# A nanobody against a cupin, change by change

The starting design was a nanobody of 115 residues, placed against a cupin from Actinomycetota.

Target sequence: MLIDFNAIRETVVPGMNDGEGVVGARMQVNDSGRFVLTRIPSGSSIGVHEQRTSDDINYVISGTGIAVCDGTRENLVPGVCHVCPTGSSHSIVNTGTDDLLLFTFVAAG

Starting binder: QVQLVESGGALVQPGGSLRLSCAASGFIRRGPVGRWYRQAPGKEREWVAGMYPRYDFTSYEDSVKGRFTISRDDARNTVYLQMNSLKPEDTAVYYCNVLSRREYWGQGTQVTVSS

Modelled complex:
Amino acid sequence: MLIDFNAIRETVVPGMNDGEGVVGARMQVNDSGRFVLTRIPSGSSIGVHEQRTSDDINYVISGTGIAVCDGTRENLVPGVCHVCPTGSSHSIVNTGTDDLLLFTFVAAG
Amino acid sequence: QVQLVESGGALVQPGGSLRLSCAASGFIRRGPVGRWYRQAPGKEREWVAGMYPRYDFTSYEDSVKGRFTISRDDARNTVYLQMNSLKPEDTAVYYCNVLSRREYWGQGTQVTVSS
């Protein structure tokens, strides 16, 4: 099976999890879970939220930013993978000047 | 609805200091992202500094690091840029940017650093 995010229209969500700005998402859901191409414009954020059912896995494709996971700051640069385990809370902020582009996966619960 | 008004731009000599202010009128929810941009004549607008109060984080463009400090006063709905050790290359129009659920821009304030 192939998921082609280029064929999925982006949904723009203002104030995701009480964050700043907007977040763009191209999402495919199947029996494996949620597959998301996540775009966070400069200064925008996914606000603090708890992972209640599954880990939230975020691979950085391009751009820079920070994640704050249970109070610990993690630097986001291309090639790293931020994982918020089930039971933890996190936020993700684009502190750079370009789009922060992530591949996001949340396993079916 | 929301307006941003910059002030504090002036003509100063190299090595001088200025403090820019950006006052917001109208309602903006708590803890917005505050940023400063600048645009020199004939150049594209460039980011200078940002503060992310809800994440206790500040960052600066490399050429201003150690010389400029971004801060805010919540009670006054005001973002500041303290600029020290000014150089001629800092000459630009400085724009305040506030990001909450929406993005707001000020009209700019001119900073000129010249002997």
């Amino acid at each position: 099976m192939l998921i082609d995010f280029n064929a999925i229209r982006e949904t723009v969500v203002p104030g995701m999890n009480d964050g700043e700005g907007v977040v763009g998402a191209r999402m495919q859901v199947n029996d494996s879970g949620r597959f998301v191409l996540t775009r966070i414009p400069s200064g925008s954020s996914i606000g603090v939220h708890e992972q209640r059912t599954s880990d939230d896995i975020n691979y950085v494709i391009s751009g820079t930013g920070i994640a704050v996971c249970d109070g610990t700051r993690e630097n986001l640069v291309p090639g790293v993978c931020h994982v918020c385990p089930t039971g933890s809370s996190h936020s993700i902020v684009n502190t750079g000047t370009d789009d922060l582009l992530l591949f996001t996966f949340v396993a079916a619960g | 609805q929301v307006q941003l008004v910059e002030s504090g731009g002036a003509l100063v000599q190299p090595g001088g200091s200025l403090r820019l202010s950006c006052a917001a009128s109208g309602f903006i929810r708590r803890g917005p992202v505050g940023r400063w941009y600048r645009q020199a004549p004939g150049k594209e607008r460039e980011w200078v500094a940002g503060m992310y109060p809800r994440y206790d984080f500040t960052s600066y463009e490399d050429s201003v690091k150690g010389r400029f400090t971004i801060s805010r006063d919540d009670a006054r709905n005001t973002v500041y840029l303290q600029m020290n050790s000014l150089k001629p290359e800092d000459t630009a129009v400085y724009y305040c940017n506030v990001l909450s659920r929406r993005e707001y821009w000020g009209q700019g304030t001119q900073v000129t650093v010249s002997s």

Residues are numbered sequentially along each chain, without an antibody numbering scheme. All structures and effects on binding described here came from prediction, and none from a laboratory test.

The binder sat across an acidic target loop and the neighbouring strands. Its R29 (CDR1), R54 (CDR2) and R101 (CDR3) formed salt bridges with the loop's D18 or E20, while its V33 and L99 lay against E20. The CDR2 aromatics Y52, Y55 and F57 covered a patch comprising target I66, R73, V93 and T95. Binder R35 hydrogen-bonded to target S42, and framework W47 rested on target T97.

Each variant was compared with the best design up to that point, called the parent.

## 1. Y55R

Relative to the parent, Y55R made the nanobody a poorer predicted binder. In CDR2, Y55 had lain against target S45 and V93, hydrogen-bonding to S45 and, through its backbone, to R73. The arginine variant could not be placed reliably. A flexible, charged chain probably substituted badly for a ring on valine, especially near another arginine. The change was dropped.

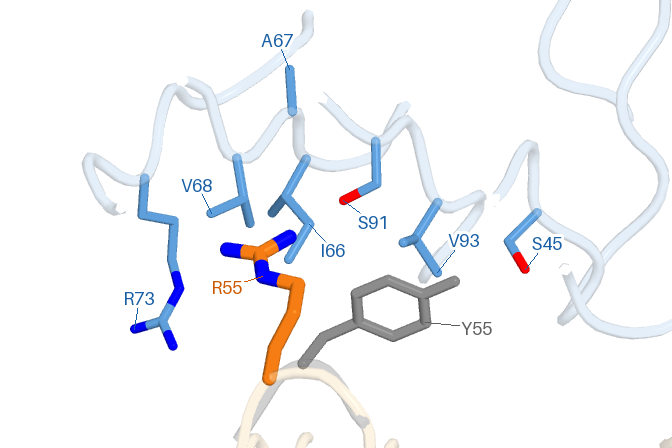
Y55R, laid onto the parent's pose, with the old side chain gray, the new one orange and target residues, including S45, R73 and V93, blue. Only one of the repeated predictions is pictured each time, with dashes for its possible hydrogen bonds; the text follows the consensus of the predictions, so the two can differ.

## 2. L99T

Bearing L99T, the binder was predicted to bind less strongly. L99 in CDR3 had fitted against target E20, G21 and G43, and with threonine the binding geometry became uncertain. Glycines leave backbone exposed for a partner to cover, and the shorter, more polar threonine may have covered it poorly. Leucine stayed.

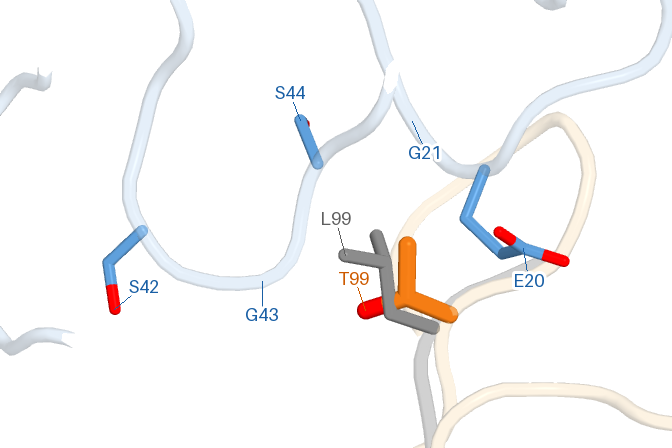
L99T beside target E20, G21 and G43.

## 3. Y52F and R54Y

Together, Y52F and R54Y in CDR2 were a predicted improvement. F52 kept the tyrosine's contacts with target V93 and T95 and also reached G43. Y54 made no lasting contact, giving up the arginine's salt bridges to target D18 and E20 and its hydrogen bond to the D18 backbone.

Nearby, binder Y55 traded its hydrogen bond with target S45 for one with S91 and gained contact with V68, while binder D56 and F57 lost their contacts with target R73. This variant alone could not assign the gain to either change. It became the parent.

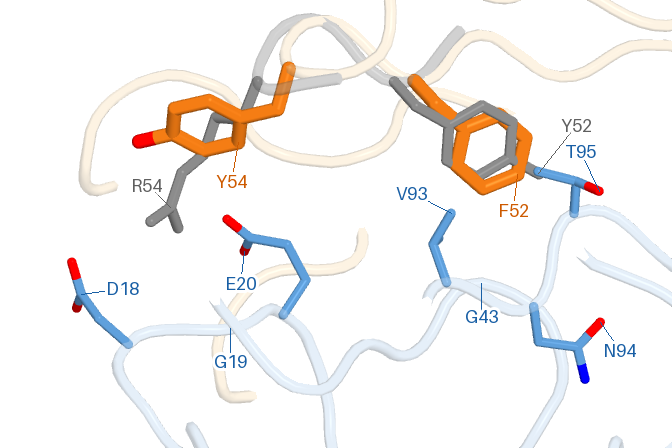
Y52F and R54Y with target D18, E20, G43, V93 and T95.

## 4. S100Y

As a result of S100Y, predicted affinity fell sharply. S100 in CDR3 had hydrogen-bonded to target E20 and paired backbone to backbone with G21. The variant had no dependable binding geometry. Backbone pairing requires close approach, which a bulky ring may have obstructed. Serine was retained.

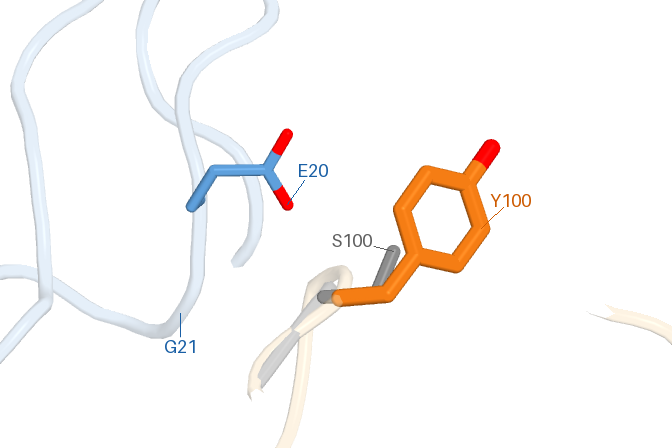
S100Y next to target E20 and G21.

## 5. L99M and R101S

L99M and R101S in CDR3 greatly weakened predicted binding. L99 had covered target G21 and G43, while R101 had lain on G15 and formed a salt bridge with D18. No convincing complex emerged for the variant. Methionine is more flexible than leucine and serine much shorter than arginine, so either could have loosened the fit. Both were discarded.

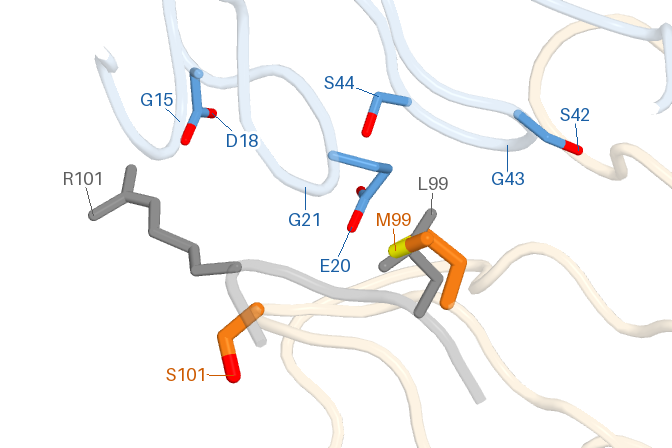
L99M and R101S with target G15, D18, G21 and G43.

## 6. Y54R

For Y54R, predicted binding was higher. Where tyrosine had made no lasting contact, the restored arginine hydrogen-bonded to the backbone of target D18, lay along E20 and formed a salt bridge with it, as suits a cation beside an acidic loop. Binder F52 gained contact with target N94, and L99 with E20. Binder Y55 lost target V68 and S91, and F57 lost I66.

This variant became the parent. It differed from the start only by Y52F, which identified that change as the helpful half of variant 3.

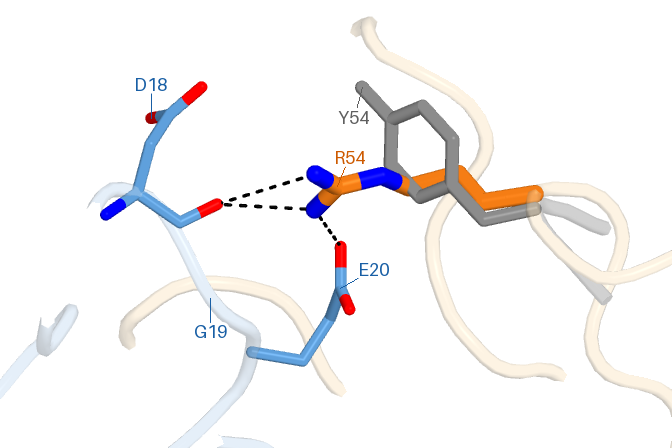
Y54R beside target D18, G19 and E20.

## 7. R101P

Relative to the parent, R101P made the nanobody a far poorer predicted binder. In this parent R101 only grazed target G21, so lost contacts hardly explain why the variant could not be placed with confidence. Proline restricts the backbone and may have distorted CDR3 beside binder S100. The parent was kept.

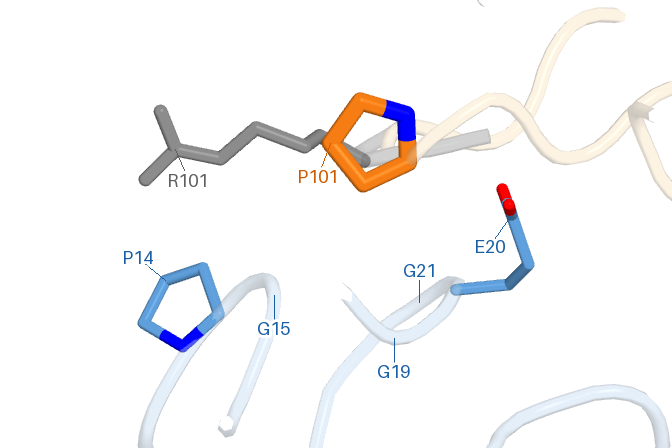
R101P near target P14, G15 and G21.

## 8. F52Q

Bearing F52Q, the binder was expected to bind much less strongly. The F52 ring had rested on target G43, V93, N94 and T95, whereas glutamine gave no trustworthy pose. A flexible polar amide was probably a poor cover for exposed backbone and the methyl groups of valine and threonine. The change was rejected.

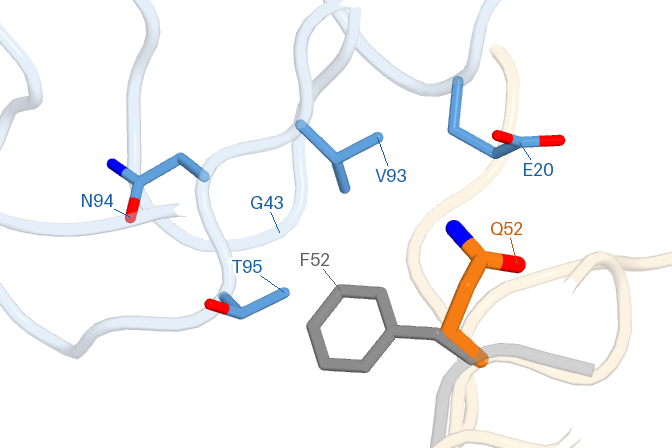
F52Q, laid onto the parent's pose, with target G43, V93, N94 and T95.

## 9. F52G

F52G was a large predicted setback. Glycine left no side chain to meet target G43, V93, N94 and T95, and the binder's position was again uncertain. Since this change added no polar side chain, it suggested that the ring's packing itself mattered, although a more flexible CDR2 could also have contributed. F52 remained.

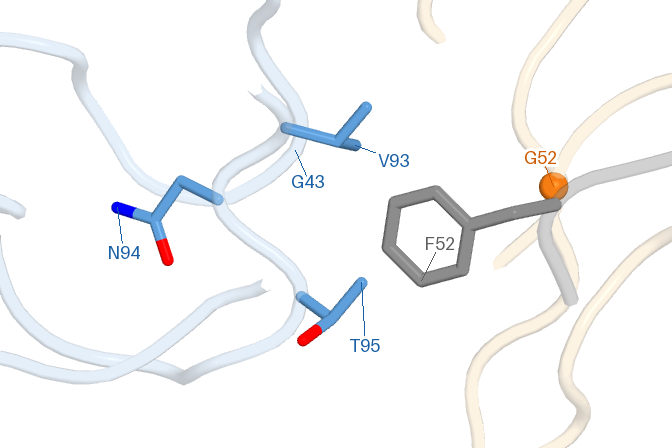
F52G, laid onto the parent's pose, facing target G43, V93, N94 and T95.

## 10. V33P and F52Y

As a result of V33P and F52Y, computed affinity dropped steeply. V33 in CDR1 had leaned on target E20, and F52 on the patch around V93. The variant yielded no reliable complex. F52Y alone would have recreated the starting design, which was weaker than the parent but had a defined interface, so proline may have added backbone strain. Neither change was kept.

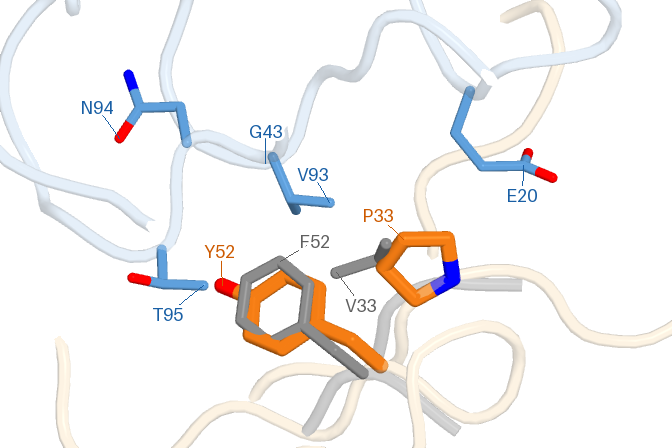
V33P and F52Y with target E20, G43, V93 and T95.

## 11. R101I

R101I in CDR3 greatly strengthened predicted binding. Arginine had only brushed target G21, and isoleucine lightly touched P14, G15 and G21. Elsewhere, binder R54 regained its salt bridge with target D18.

Such light contacts do not fully explain so large a gain. A compact nonpolar side chain may have suited this proline and glycine surface while supporting the CDR3 backbone in a way that proline could not. The variant became the parent.

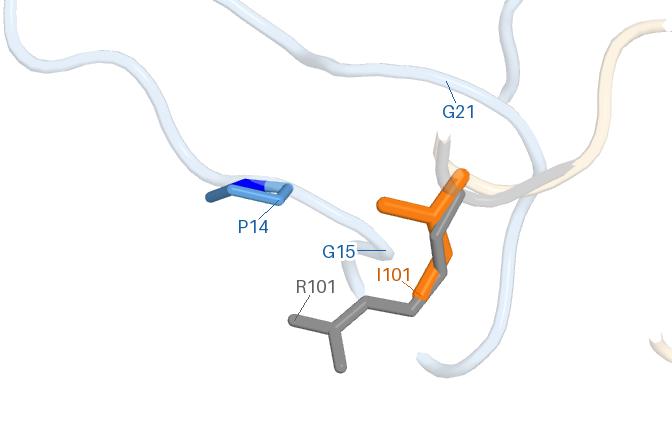
R101I beside target P14, G15 and G21.

## 12. L99I

For L99I, predicted binding was about steady. Isoleucine kept leucine's contacts with target E20 and G43 but not G21, and binder R35 lost its hydrogen bond to the backbone of target S42. Isoleucine branches at the same carbon as threonine, so the setback in variant 2 more likely reflected size or polarity than branching. The parent retained leucine.

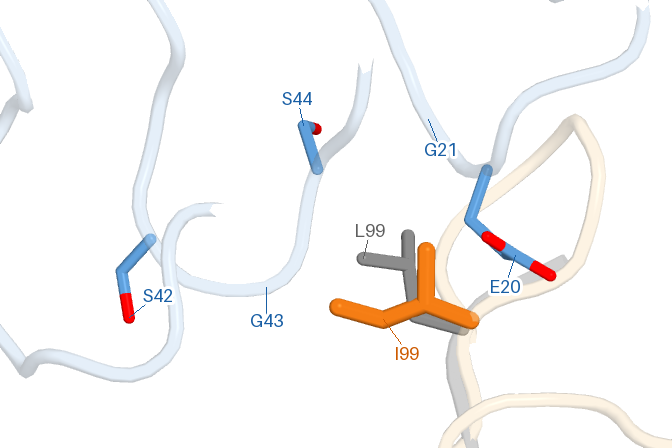
L99I with target E20, G21, S42 and G43.

## 13. F57Y

Relative to the parent, F57Y made the nanobody a poorer predicted binder. Both rings at this CDR2 position lay against target I66, R73 and T95, and the only contact lost was between binder F52 and target N94. The added hydroxyl gained no hydrogen bond to the target and may have nudged CDR2, but the contacts leave the cause unclear. F57 stayed.

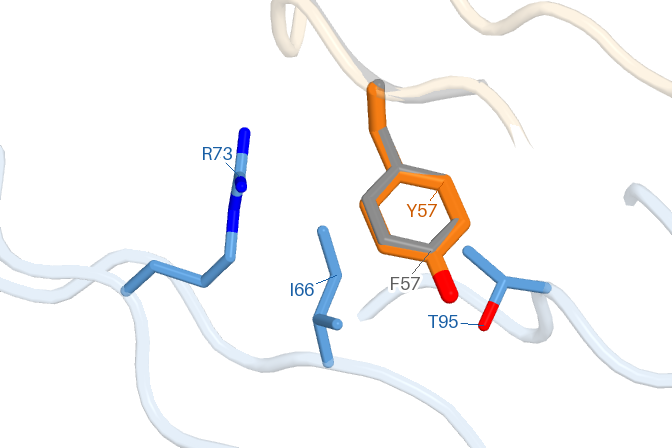
F57Y against target I66, R73 and T95.

## 14. R54K

Bearing R54K, the binder was predicted to bind with much the same strength. Lysine preserved the hydrogen bond to the target D18 backbone, along with the packing and salt bridge at E20. It lacked the salt bridge to D18, at no clear cost. A long cationic side chain reaching E20 seemed sufficient. With no gain, arginine was retained.

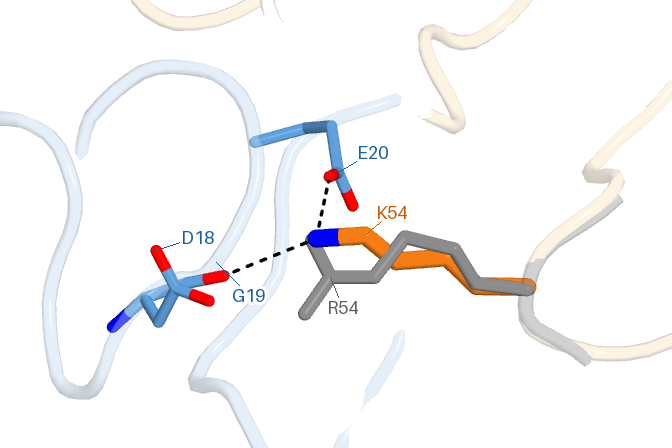
R54K beside target D18, G19 and E20.

## 15. F52Y and F57Y

The pairing of F52Y and F57Y was a large predicted setback. The phenylalanines had covered adjoining surfaces that met at target T95, and with two tyrosines no pose was convincing. F57Y alone had cost less and kept its contacts, which implicated the hydroxyl at binder position 52, alone or in combination. Burying a hydroxyl without a partner is generally unfavorable. The parent was unchanged.

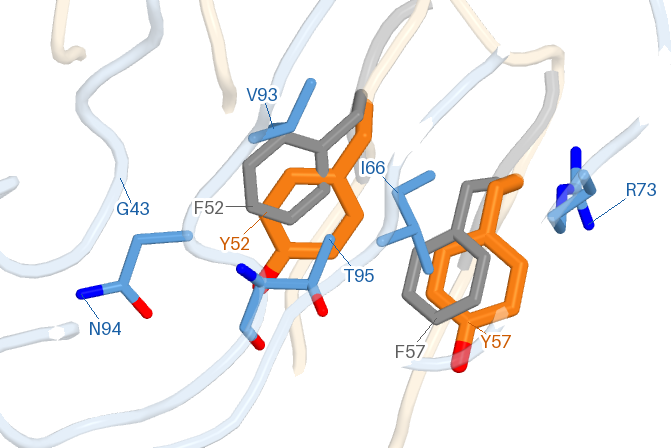
F52Y and F57Y, laid onto the parent's pose, with target G43, I66, R73, V93 and T95.

## 16. R30S

With R30S, predicted affinity roughly held. Neither arginine nor serine at this CDR1 position made a persistent contact with the target. The positive charge apparently contributed little without an acidic partner. The change was not carried forward.

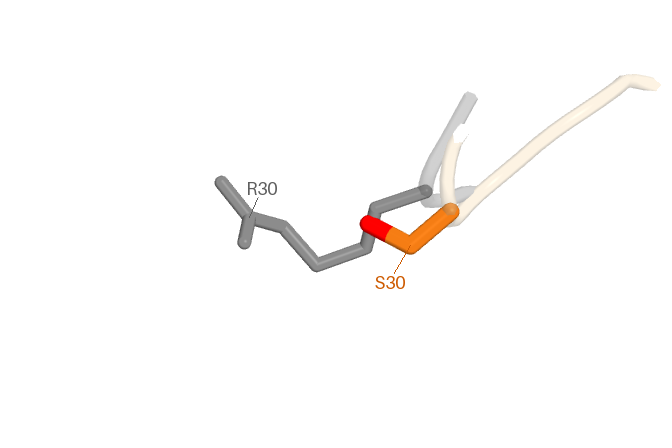
R30S, with no target residue close enough to be drawn.

## 17. G31N

G31N in CDR1 left predicted binding essentially as it was. Glycine and asparagine both just skimmed target E20. Binder R54 lost its salt bridge with target D18, again without clear cost, as in variant 14. The parent kept glycine.

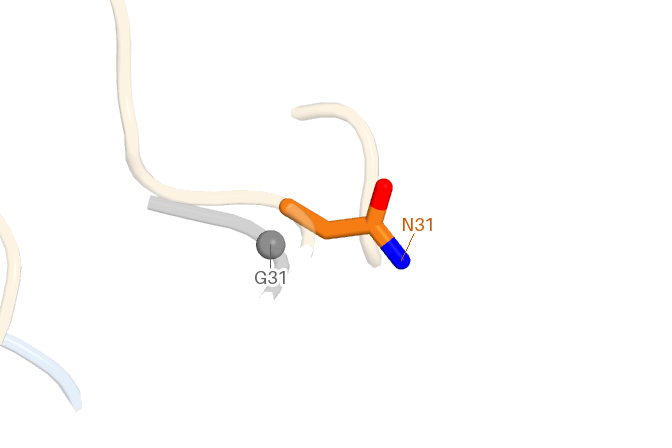
G31N, with no target residue near enough to be shown.

## The resulting design

The best design overall was variant 11, which differed from the start by Y52F and R101I. It was predicted to bind far better than the start, with a confidently modelled interface.

Final binder: QVQLVESGGALVQPGGSLRLSCAASGFIRRGPVGRWYRQAPGKEREWVAGMFPRYDFTSYEDSVKGRFTISRDDARNTVYLQMNSLKPEDTAVYYCNVLSIREYWGQGTQVTVSS

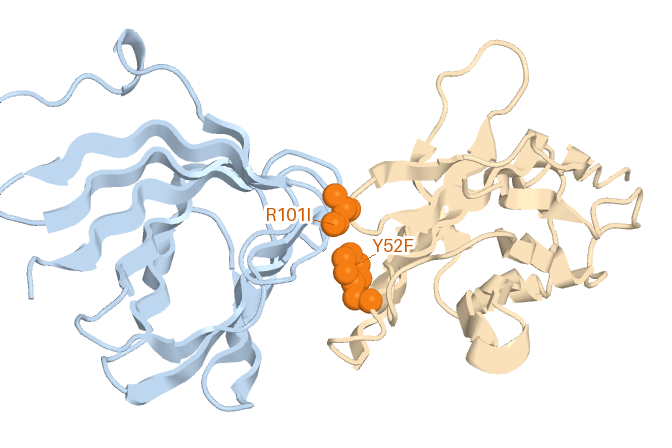
The whole final complex, with the target pale blue, the binder pale orange and the side chains that differ from the start as orange spheres.

## What this target wants from a binder

On the target's patch of I66, R73, V93 and T95, the predictions favored aromatic rings from CDR2: phenylalanine at binder positions 52 and 57, and tyrosine over arginine at 55. Position 52 was especially demanding, with tyrosine, glutamine and glycine all faring worse.

At the target's acidic loop, they favored arginine or lysine at binder position 54, reaching E20 and the D18 backbone. In CDR3 they favored leucine or isoleucine at 99, serine over bulky tyrosine at 100, where the backbone paired with target G21, and isoleucine over arginine at 101. Positive charge thus appeared useful only where it was well placed.

Binder R29, V33, R35, W47 and D56 also contacted the target in the final model but were never changed alone, while positions 30 and 31 tolerated the changes tried. The predictions argued against extra hydroxyls on the two phenylalanines, a small polar residue at 99, bulk at 100 and proline at 101.